Nanobody edits against a Xanthomonas SMI1/KNR4 family protein

The target is an SMI1/KNR4 family protein from Xanthomonas, or possibly one domain of it.

Target sequence: MSEISDLIELISSRRDCIVLPVAREAEISSHLPADLKSFYEVCGGVELFTHAEYPLAVSAPNELHLSNEVIVGEINLGDITDSWVIVATGRSDEYVSLDTGAERLGWCYDSFWDRHGVAGSCPVIARSFSEFLRKSVECAGQRYYWLADGFQSYGDAYDD

Starting nanobody, numbered sequentially along the chain: QVQLQESGGGLVQAGGSLRLSCAASGRTPILKSMGWFRQAPGKEREFVTAIYLLDGTTNYADSVKGRFTISRDNAKNTAYLQMNSLKPEDTAVYYCAGSPFFYSLEEGIADYWGQGTQVTVSS

Backbone model:
């Protein structure tokens, strides 16, 4: 059984989570990692823990906006962030980016307003969408897992 | 950072109509819902209506059903509230609200707020 299918079944069983219907008219970019494409085959996004202090809206396929366009207001900055898209949004200026670049395809970053694109303050919080989704579901809305005590990132986005 | 700006408030006699507008600017692509709340003097702010931008579904508080209609113009990032058959008890400051979540507004939770526009219904 695929991890994505198991996670969607778990999410759909919770009263505080919502699985949105498949977006059949959306074009799915060839740039996306395979697990995110599989996710969009079975839903049009999810909303996690909507009544908790740390809710999370996972983007629909037509809502994978360039992170720099949303957060900075510009694109094509000549920076590693140029390939990042918003994959999830929390309350007010809380963003998670997913990398669509070939080298780090599917890596996820803490793109909160005060961390996005700031060397030394922009951790890699997952190396795949599936990992990001699983860890987010496991935290049950108690805290974003990358903010929890004991979280060990894969390093900063700007580290080699 | 989504900014919301209301317009169209004012003074109207009971039985009359007003149309409010709410223009969204800034990071508008992240909005999934827009709506209105209102607050009368000395009372808690209450939900009035919401529209879900993905599918156009609307929800209304019982006190305004049949009299108020919410609509949207996605090209202009604007939501509209048509208020008909106004009553003195509709007097309040009306706040535009927005959320990156589908069902947040009807539960009284909004992430972005306008500054408010006064609606006064005289008897």
């Amino acid at each position: 059984m695929s991890e994505i299918s198991d996670l969607i079944e778990l999410i759909s069983s919770r009263r505080d989570c919502i699985v949105l219907p498949v977006a059949r008219e959306a074009e799915i970019s060839s740039h996306l990692p395979a697990d995110l494409k599989s996710f969009y085959e079975v839903c049009g996004g999810v909303e996690l823990f909507t009544h908790a202090e740390y809710p999370l809206a996972v983007s629909a396929p037509n809502e994978l906006h360039l992170s720099n366009e949303v957060i900075v207001g510009e694109i094509n900055l000549g920076d590693i962030t140029d390939s990042w898209v918003i994959v999830a949004t929390g309350r007010s200026d809380e963003y998670v980016s997913l990398d669509t670049g070939a080298e780090r395809l599917g890596w996820c970053y803490d793109s909160f307003w005060d961390r996005h694109g700031v060397a030394g303050s922009c951790p890699v919080i997952a190396r795949s969408f599936s990992e990001f989704l699983r860890k987010s579901v496991e935290c049950a809305g108690q805290r974003y897992y990358w903010l929890a005590d004991g979280f060990q990132s894969y390093g900063d986005a700007y580290d080699d | 950072q989504v900014q919301l700006q209301e317009s169209g408030g004012g003074l109207v006699q009971a039985g009359g109509s007003l149309r409010l507008s709410c223009a969204a600017s800034g990071r508008t692509p992240i909005l999934k819902s827009m709506g209105w709340f209102r607050q009368a003097p000395g009372k808690e702010r209450e939900f009035v209506t919401a529209i879900y931008l993905l599918d156009g579904t609307t929800n209304y508080a019982d006190s305004v059903k049949g009299r108020f209609t919410i609509s949207r113009d996605n090209a202009k990032n604007t939501a509209y509230l048509q208020m008909n058959s106004l009553k003195p008890e509709d007097t309040a400051v009306y706040y535009c609200a927005g959320s990156p979540f589908f069902y947040s507004l009807e539960e009284g939770i909004a992430d972005y707020w306008g500054q408010g526009t006064q609606v006064t219904v005289s008897s």

All structures and binding outcomes here are computed predictions rather than measurements.

1. The first candidate changes isoleucine 30 to leucine in the binder's CDR1 and phenylalanine 101 to asparagine in CDR3. The starting design has no reliable placement on the target, so neither old residue has contacts to report. The pair is predicted to be deleterious. The candidate cannot be placed either, which leaves no structural explanation, and the starting design remains the running best.

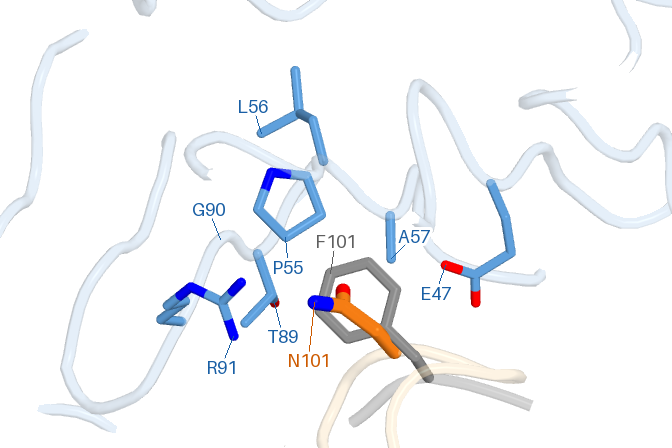
Phenylalanine 101 to asparagine near target Pro55, Leu56, Ala57 and Arg91, with the old side chain gray, the new one orange and target residues blue. These views use one predicted model apiece and draw its polar contacts as dashes; some don't hold up in repeat predictions, and the text doesn't count them.

2. Next is aspartate 111 to glutamine in CDR3, again with no defined contacts for the old residue. Computed binding goes down, and the edit is dropped. The binder loses a negative charge, but with neither version settling on the target, it is unclear whether that is the cause.

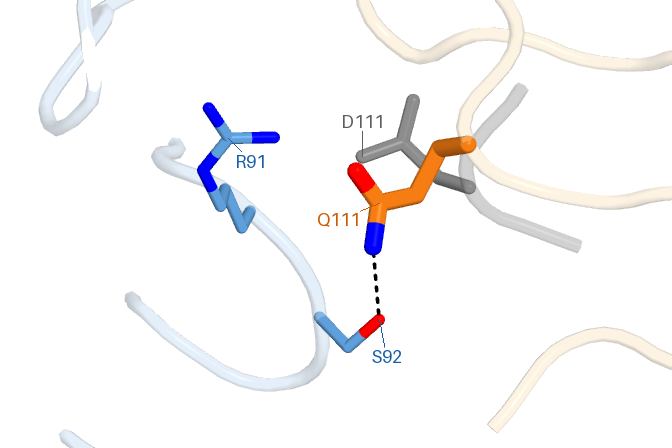
Aspartate 111 to glutamine, shown with target Arg91 and Ser92.

3. This candidate changes proline 29 to leucine in CDR1, where the proline has no assignable partners. Predicted binding is improved, making this the running best. The nanobody now takes a defined position, with Leu29 against the target's loop residue His65 and helix residues Glu69 and Val70. Leucine probably supplies a nonpolar anchor with more reach than proline, and it may also free the loop's backbone.

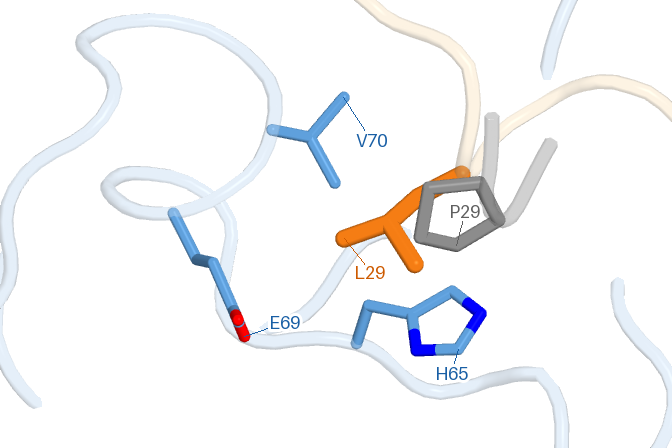
Proline 29 to leucine beside target His65, Glu69 and Val70.

4. Two edits come together: leucine 54 to tryptophan in CDR2 and proline 100 to isoleucine in CDR3. Leu54 rests on target Asn62, and Pro100 on target Thr89. The combination is predicted to be neutral and is not kept. Trp54 adds target Ala23 to the Asn62 contact, while Ile100 extends along Thr89, Gly90 and Arg91. Either the extra contact is worth little or the two edits offset each other.

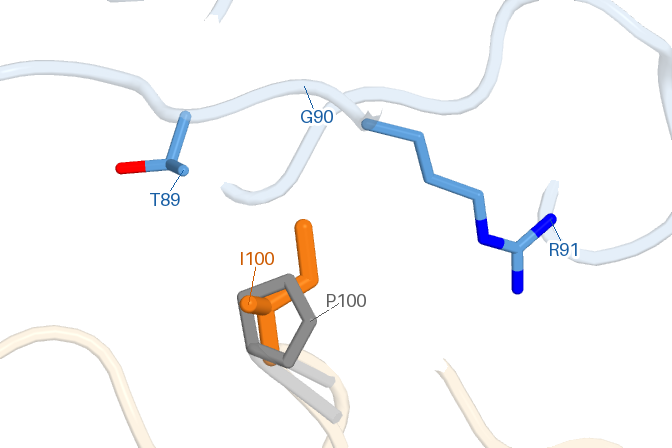
Proline 100 to isoleucine alongside target Thr89, Gly90 and Arg91.

5. Here the edit is arginine 27 to tyrosine in CDR1. Arg27 lies against target Val70, hydrogen bonds to the backbone of Ile71 and forms a salt bridge with Asp93. Computed binding goes down, so Arg27 stays. The candidate no longer has a dependable position on the target. Tyrosine could offer a nonpolar surface to Val70, but it probably cannot replace a long, charged side chain that links the helix backbone to an acidic loop residue.

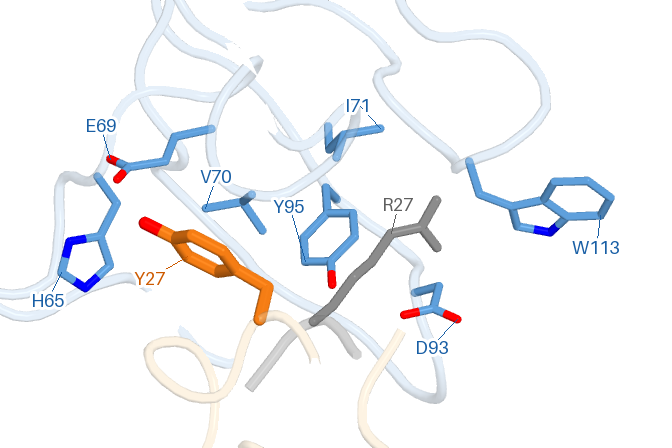
Arginine 27 to tyrosine among target residues including Val70, Ile71, Asp93 and Tyr95.

6. Also in CDR1, lysine 32 to arginine replaces a side chain that lies against target Glu63 and forms a salt bridge with it. The edit is predicted to be beneficial and joins Leu29 in the running best. Arg32 keeps Glu63, adds a salt bridge to Glu47 and hydrogen bonds to the backbone of Val58. Its broad guanidinium group can serve more partners at once than lysine's amine, which likely explains the gain. Elsewhere, binder Ile30 meets target Thr89 as Pro100 draws away from it, and Leu54 shifts from Asn62 to Ala60 and Glu63.

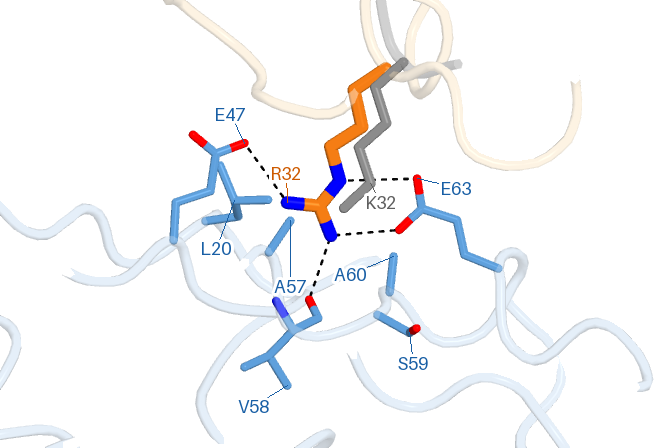
Lysine 32 to arginine with target Glu47, Val58, Glu63 and their neighbors.

7. Serine 104 to alanine removes a hydroxyl from a CDR3 residue that only brushes target Arg91. Predicted binding is unchanged, and the serine is retained. Ala104 has no persistent target contact, while binder Arg27 engages Val70 and Ile71 more fully and Pro100 returns to Thr89. The hydroxyl seems to contribute little in this design.

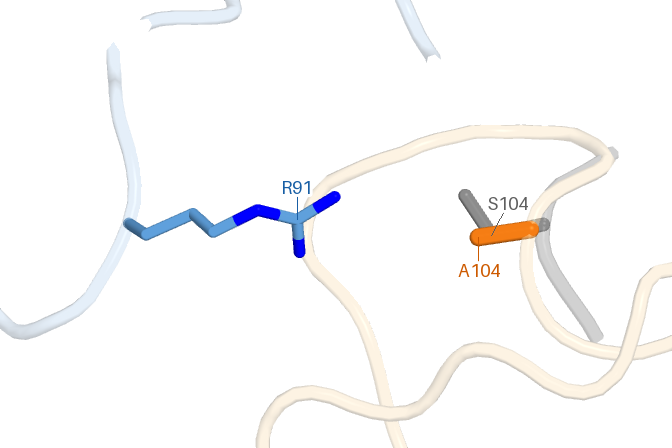
Serine 104 to alanine near target Arg91.

8. This candidate pairs leucine 54 to tryptophan with phenylalanine 101 to tyrosine. Leu54 touches target Ala60 and Glu63, while Phe101 nestles among Glu47, Pro55, Leu56, Ala57, Gly90 and Arg91. Computed binding goes down sharply, and both edits are discarded. No reliable complex emerges. The tyrosine hydroxyl may not fit the close surroundings of Phe101. However, Trp54 was tolerated only in a different background, before Leu54 shifted, so either edit could be responsible.

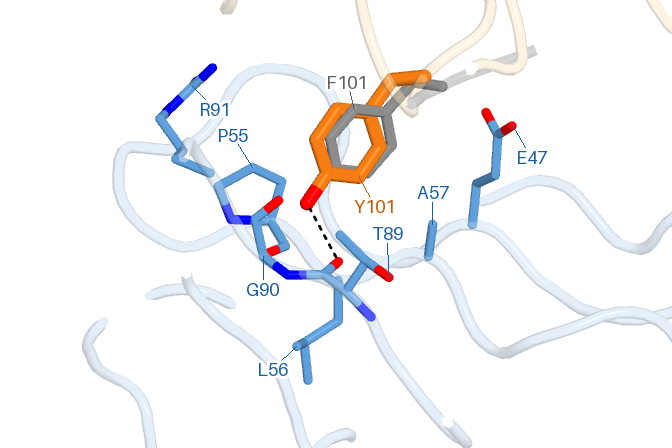
Phenylalanine 101 to tyrosine among target Glu47, Pro55, Leu56, Ala57, Gly90 and Arg91.

9. With leucine 29 to phenylalanine, an aromatic ring replaces the side chain resting on target His65, Glu69 and Val70. This is predicted to be strongly deleterious, so Leu29 stays. Phe29 keeps His65 and Val70 but loses Glu69. Binder Arg27 gains contact with Val70 yet gives up its salt bridge to Asp93, Gln1 loses its backbone hydrogen bond to Asp93, and Ile30 leaves Thr89. The larger, flat ring appears to push CDR1 out of its preferred position.

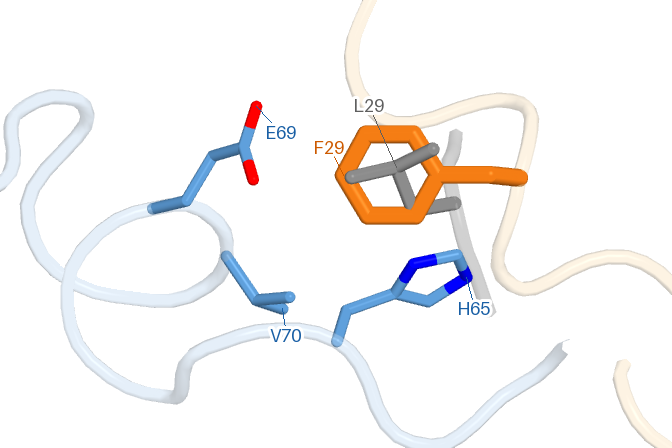
Leucine 29 to phenylalanine against target His65, Glu69 and Val70.

10. The next candidate combines leucine 29 to histidine with arginine 32 to lysine. Leu29 sits on target His65, Glu69 and Val70, and Arg32 ties together Glu47, Glu63 and the Val58 backbone. Predicted binding is greatly reduced, and neither edit is kept. The nanobody's placement becomes uncertain. Lysine has already fared worse than arginine at position 32, and a polar ring may suit position 29 poorly, but the histidine's share of the loss cannot be isolated.

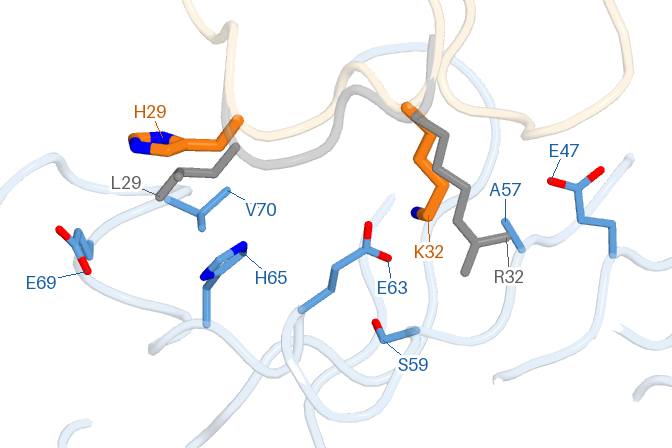
Arginine 32 to lysine and leucine 29 to histidine, with target Glu47, Glu63, His65, Glu69 and Val70.

11. In CDR3, proline 100 to tyrosine enlarges a residue that only grazes target Glu47, Ala57, Thr89 and Gly90. Computed binding goes down steeply, leaving the running best as it is. The candidate finds no consistent position. Since isoleucine was tolerated here in a paired edit, the bulk of tyrosine is a likelier cause than the loss of proline's rigidity alone.

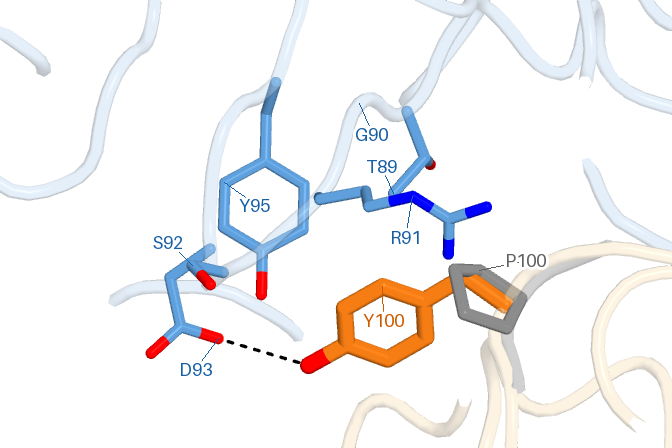
Proline 100 to tyrosine beside target Thr89, Gly90, Arg91 and nearby residues.

12. Leucine 29 to asparagine puts a polar side chain of similar size in place of the one contacting target His65, Glu69 and Val70. The edit is predicted to be deleterious and is set aside. Asn29 touches His65 and hydrogen bonds to it through its own backbone, but loses Glu69 and Val70. Binder Arg27 trades its Asp93 salt bridge for contact with Val70, and Ile30 and Leu54 lose Thr89 and Ala60, respectively. The new hydrogen bond apparently does not make up for leucine's nonpolar fit against the helix.

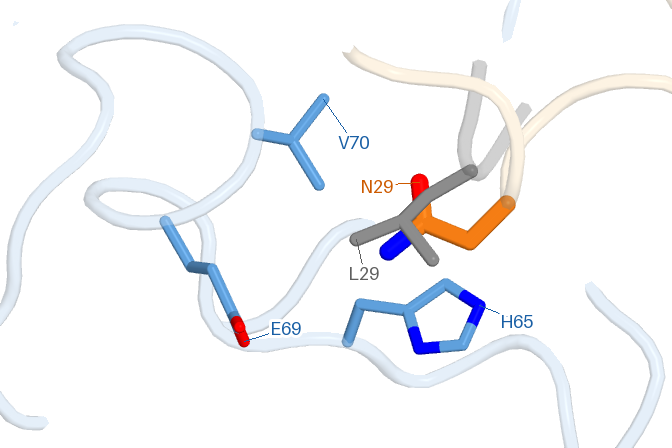
Leucine 29 to asparagine next to target His65, Glu69 and Val70.

13. Phenylalanine 102 to tyrosine alters a CDR3 residue whose ring lies on target Leu20 and whose backbone hydrogen bonds to Glu47. Predicted binding is essentially unchanged, so the edit is not adopted. Tyr102 makes both of the same contacts, and binder Arg27 gains a hydrogen bond to the Val70 backbone. The added hydroxyl seems to have room but no useful partner.

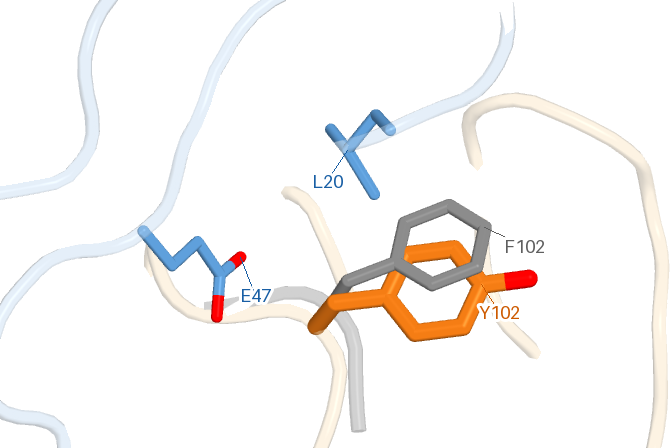
Phenylalanine 102 to tyrosine with target Leu20 and Glu47.

14. Phenylalanine 101 to serine removes the ring enclosed by target Glu47, Pro55, Leu56, Ala57, Gly90 and Arg91. This is predicted to be highly deleterious, and Phe101 is kept. The nanobody loses its defined placement. As a single edit, it shows how much the model depends on this residue, probably because a small polar side chain leaves the pocket unfilled. The earlier pairs containing asparagine or tyrosine here are consistent with a need for a large, nonpolar group.

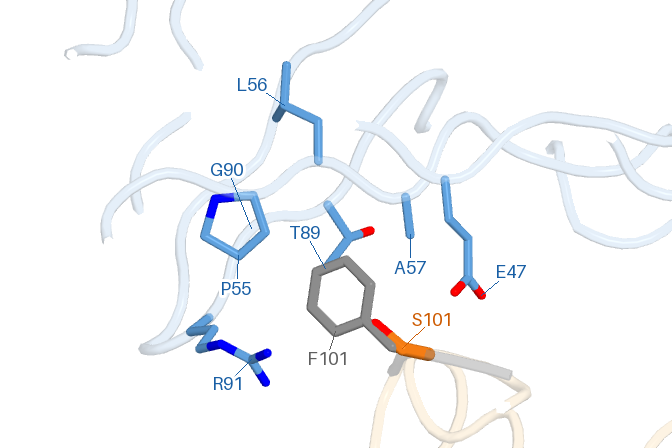
Phenylalanine 101 to serine, overlaid on the earlier design's pose, with target Glu47, Pro55, Leu56, Ala57, Gly90 and Arg91.

15. This candidate makes two edits, threonine 57 to serine in CDR2 and phenylalanine 102 to leucine in CDR3. Binder Thr57 has no lasting target contact, while Phe102 rests on target Leu20 and bonds to Glu47 through its backbone. Computed binding goes up substantially, and both edits enter the running best. Ser57 also stays clear of the target. Leu102 keeps the backbone hydrogen bond and lies against Glu47 instead of Leu20, and binder Arg27 gains contact with Ile71. The smaller leucine may let CDR3 sit more snugly, but an indirect effect of Ser57 cannot be excluded.

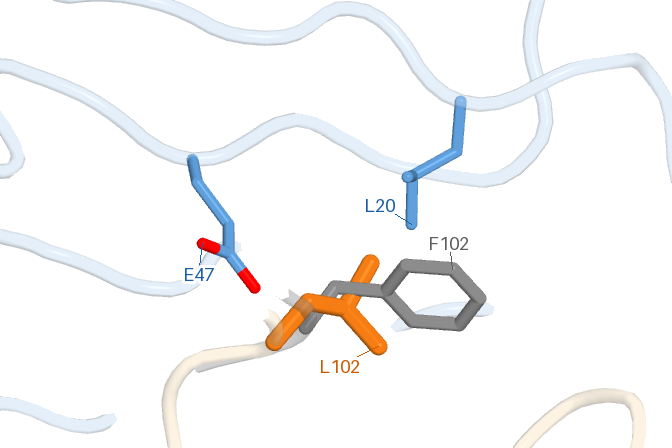
Phenylalanine 102 to leucine near target Leu20 and Glu47.

16. Serine 99 to arginine lengthens a CDR3 residue that makes only glancing contact with target Arg91. Predicted binding is markedly reduced, so the serine remains. Arg99 merely skims target Thr50 and Arg91, and binder Tyr112 gains a hydrogen bond to the Arg91 backbone. These contacts do not explain the loss, though crowding or repulsion between the two arginines is plausible.

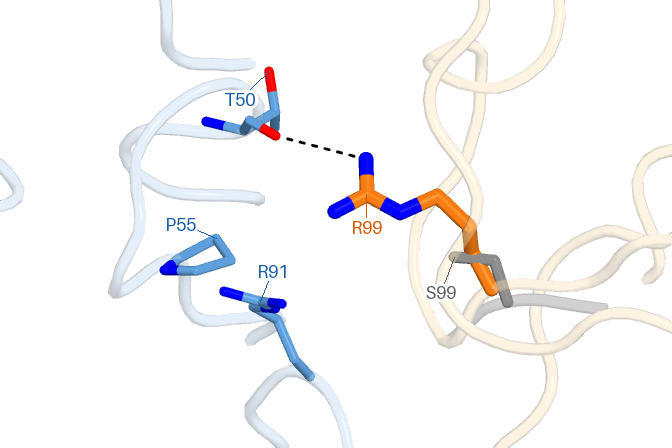
Serine 99 to arginine with target Thr50, Pro55 and Arg91.

17. Here leucine 29 to alanine is combined with leucine 102 to aspartate. Leu29 covers target His65, Glu69 and Val70, while Leu102 lies against Glu47 and hydrogen bonds to it through the backbone. The pair is predicted to be severely deleterious and is not carried forward. No trustworthy arrangement of the complex remains. Alanine is probably too short to reach the helix, and aspartate would put a negative charge beside Glu47, but the two effects cannot be separated.

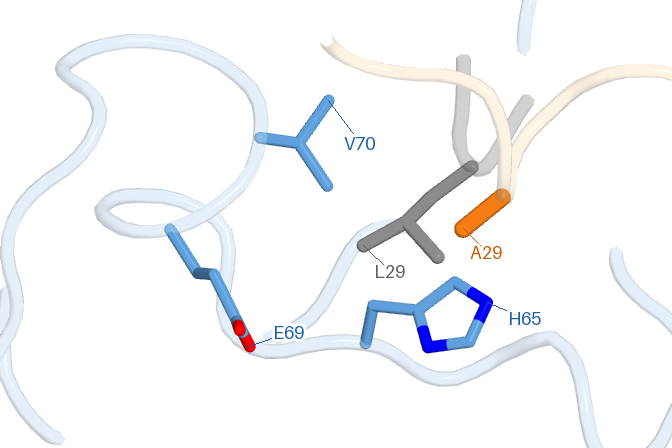
Leucine 29 to alanine beside target His65, Glu69 and Val70.

18. Leucine 54 to valine shortens the CDR2 side chain that rests on target Glu63. Computed binding goes down, and Leu54 stays. Val54 makes no steady contact with the target, which suggests that it lacks the reach to lie along the glutamate's side chain.

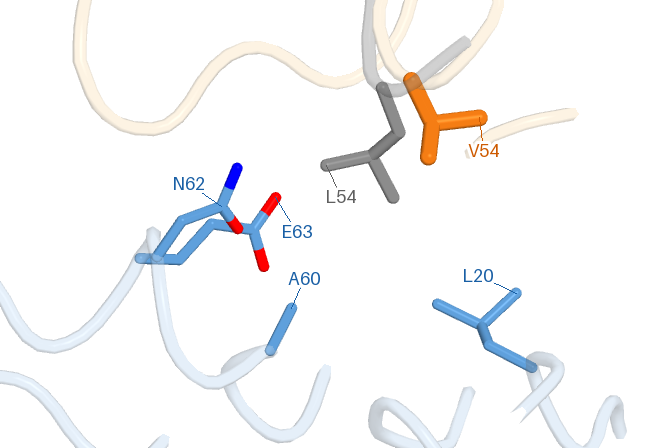
Leucine 54 to valine with target Leu20, Ala60, Asn62 and Glu63.

The best design overall is candidate 15, which carries proline 29 to leucine, lysine 32 to arginine, threonine 57 to serine and phenylalanine 102 to leucine. Its predicted binding is greatly improved over the start, and its interface is modelled with confidence.

Final sequence: QVQLQESGGGLVQAGGSLRLSCAASGRTLILRSMGWFRQAPGKEREFVTAIYLLDGSTNYADSVKGRFTISRDNAKNTAYLQMNSLKPEDTAVYYCAGSPFLYSLEEGIADYWGQGTQVTVSS

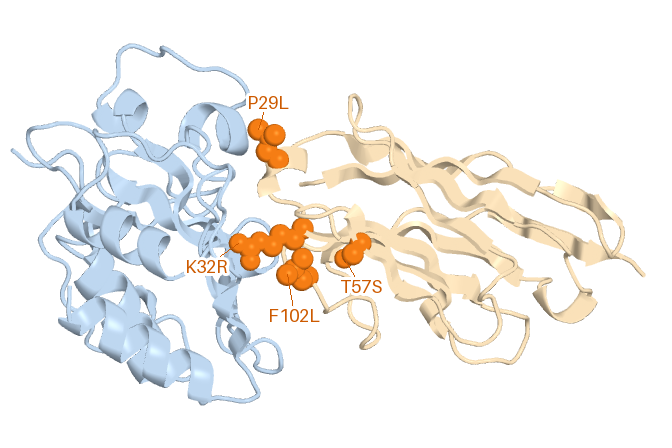
The whole final complex, with the target pale blue, the binder pale orange and the side chains that differ from the start as orange spheres.

Against this target, the predictions favor a binder anchored by CDR1 and CDR3. Two arginines serve the acidic sites: binder Arg27 links target Asp93 to the backbone of Val70 and Ile71, and Arg32 spans Glu47 and Glu63 while bonding to the Val58 backbone. Two nonpolar residues supply the fit, Leu29 against target His65, Glu69 and Val70, and Phe101 in the pocket between the Pro55 to Ala57 stretch and Gly90 and Arg91.

Around these anchors, the favored design has leucine at position 102, bonded to target Glu47 through its backbone, although its predicted benefit is seen only together with Ser57. Leucine at 54 reaches Glu63, and binder Asp111 forms a salt bridge with target Arg91, which may be why glutamine there fared worse. Binder Gln1, Ile30, Pro100, Tyr103, Ser104 and Glu107 make further contacts of less certain value.

The predictions argue against aromatic or polar replacements for Leu29, giving up either CDR1 arginine, shrinking Phe101 or Leu54, a bulky ring at position 100, and an arginine at 99 beside the target's own Arg91. Acidic residues next to Glu47 are also suspect, though that evidence comes only from a paired edit.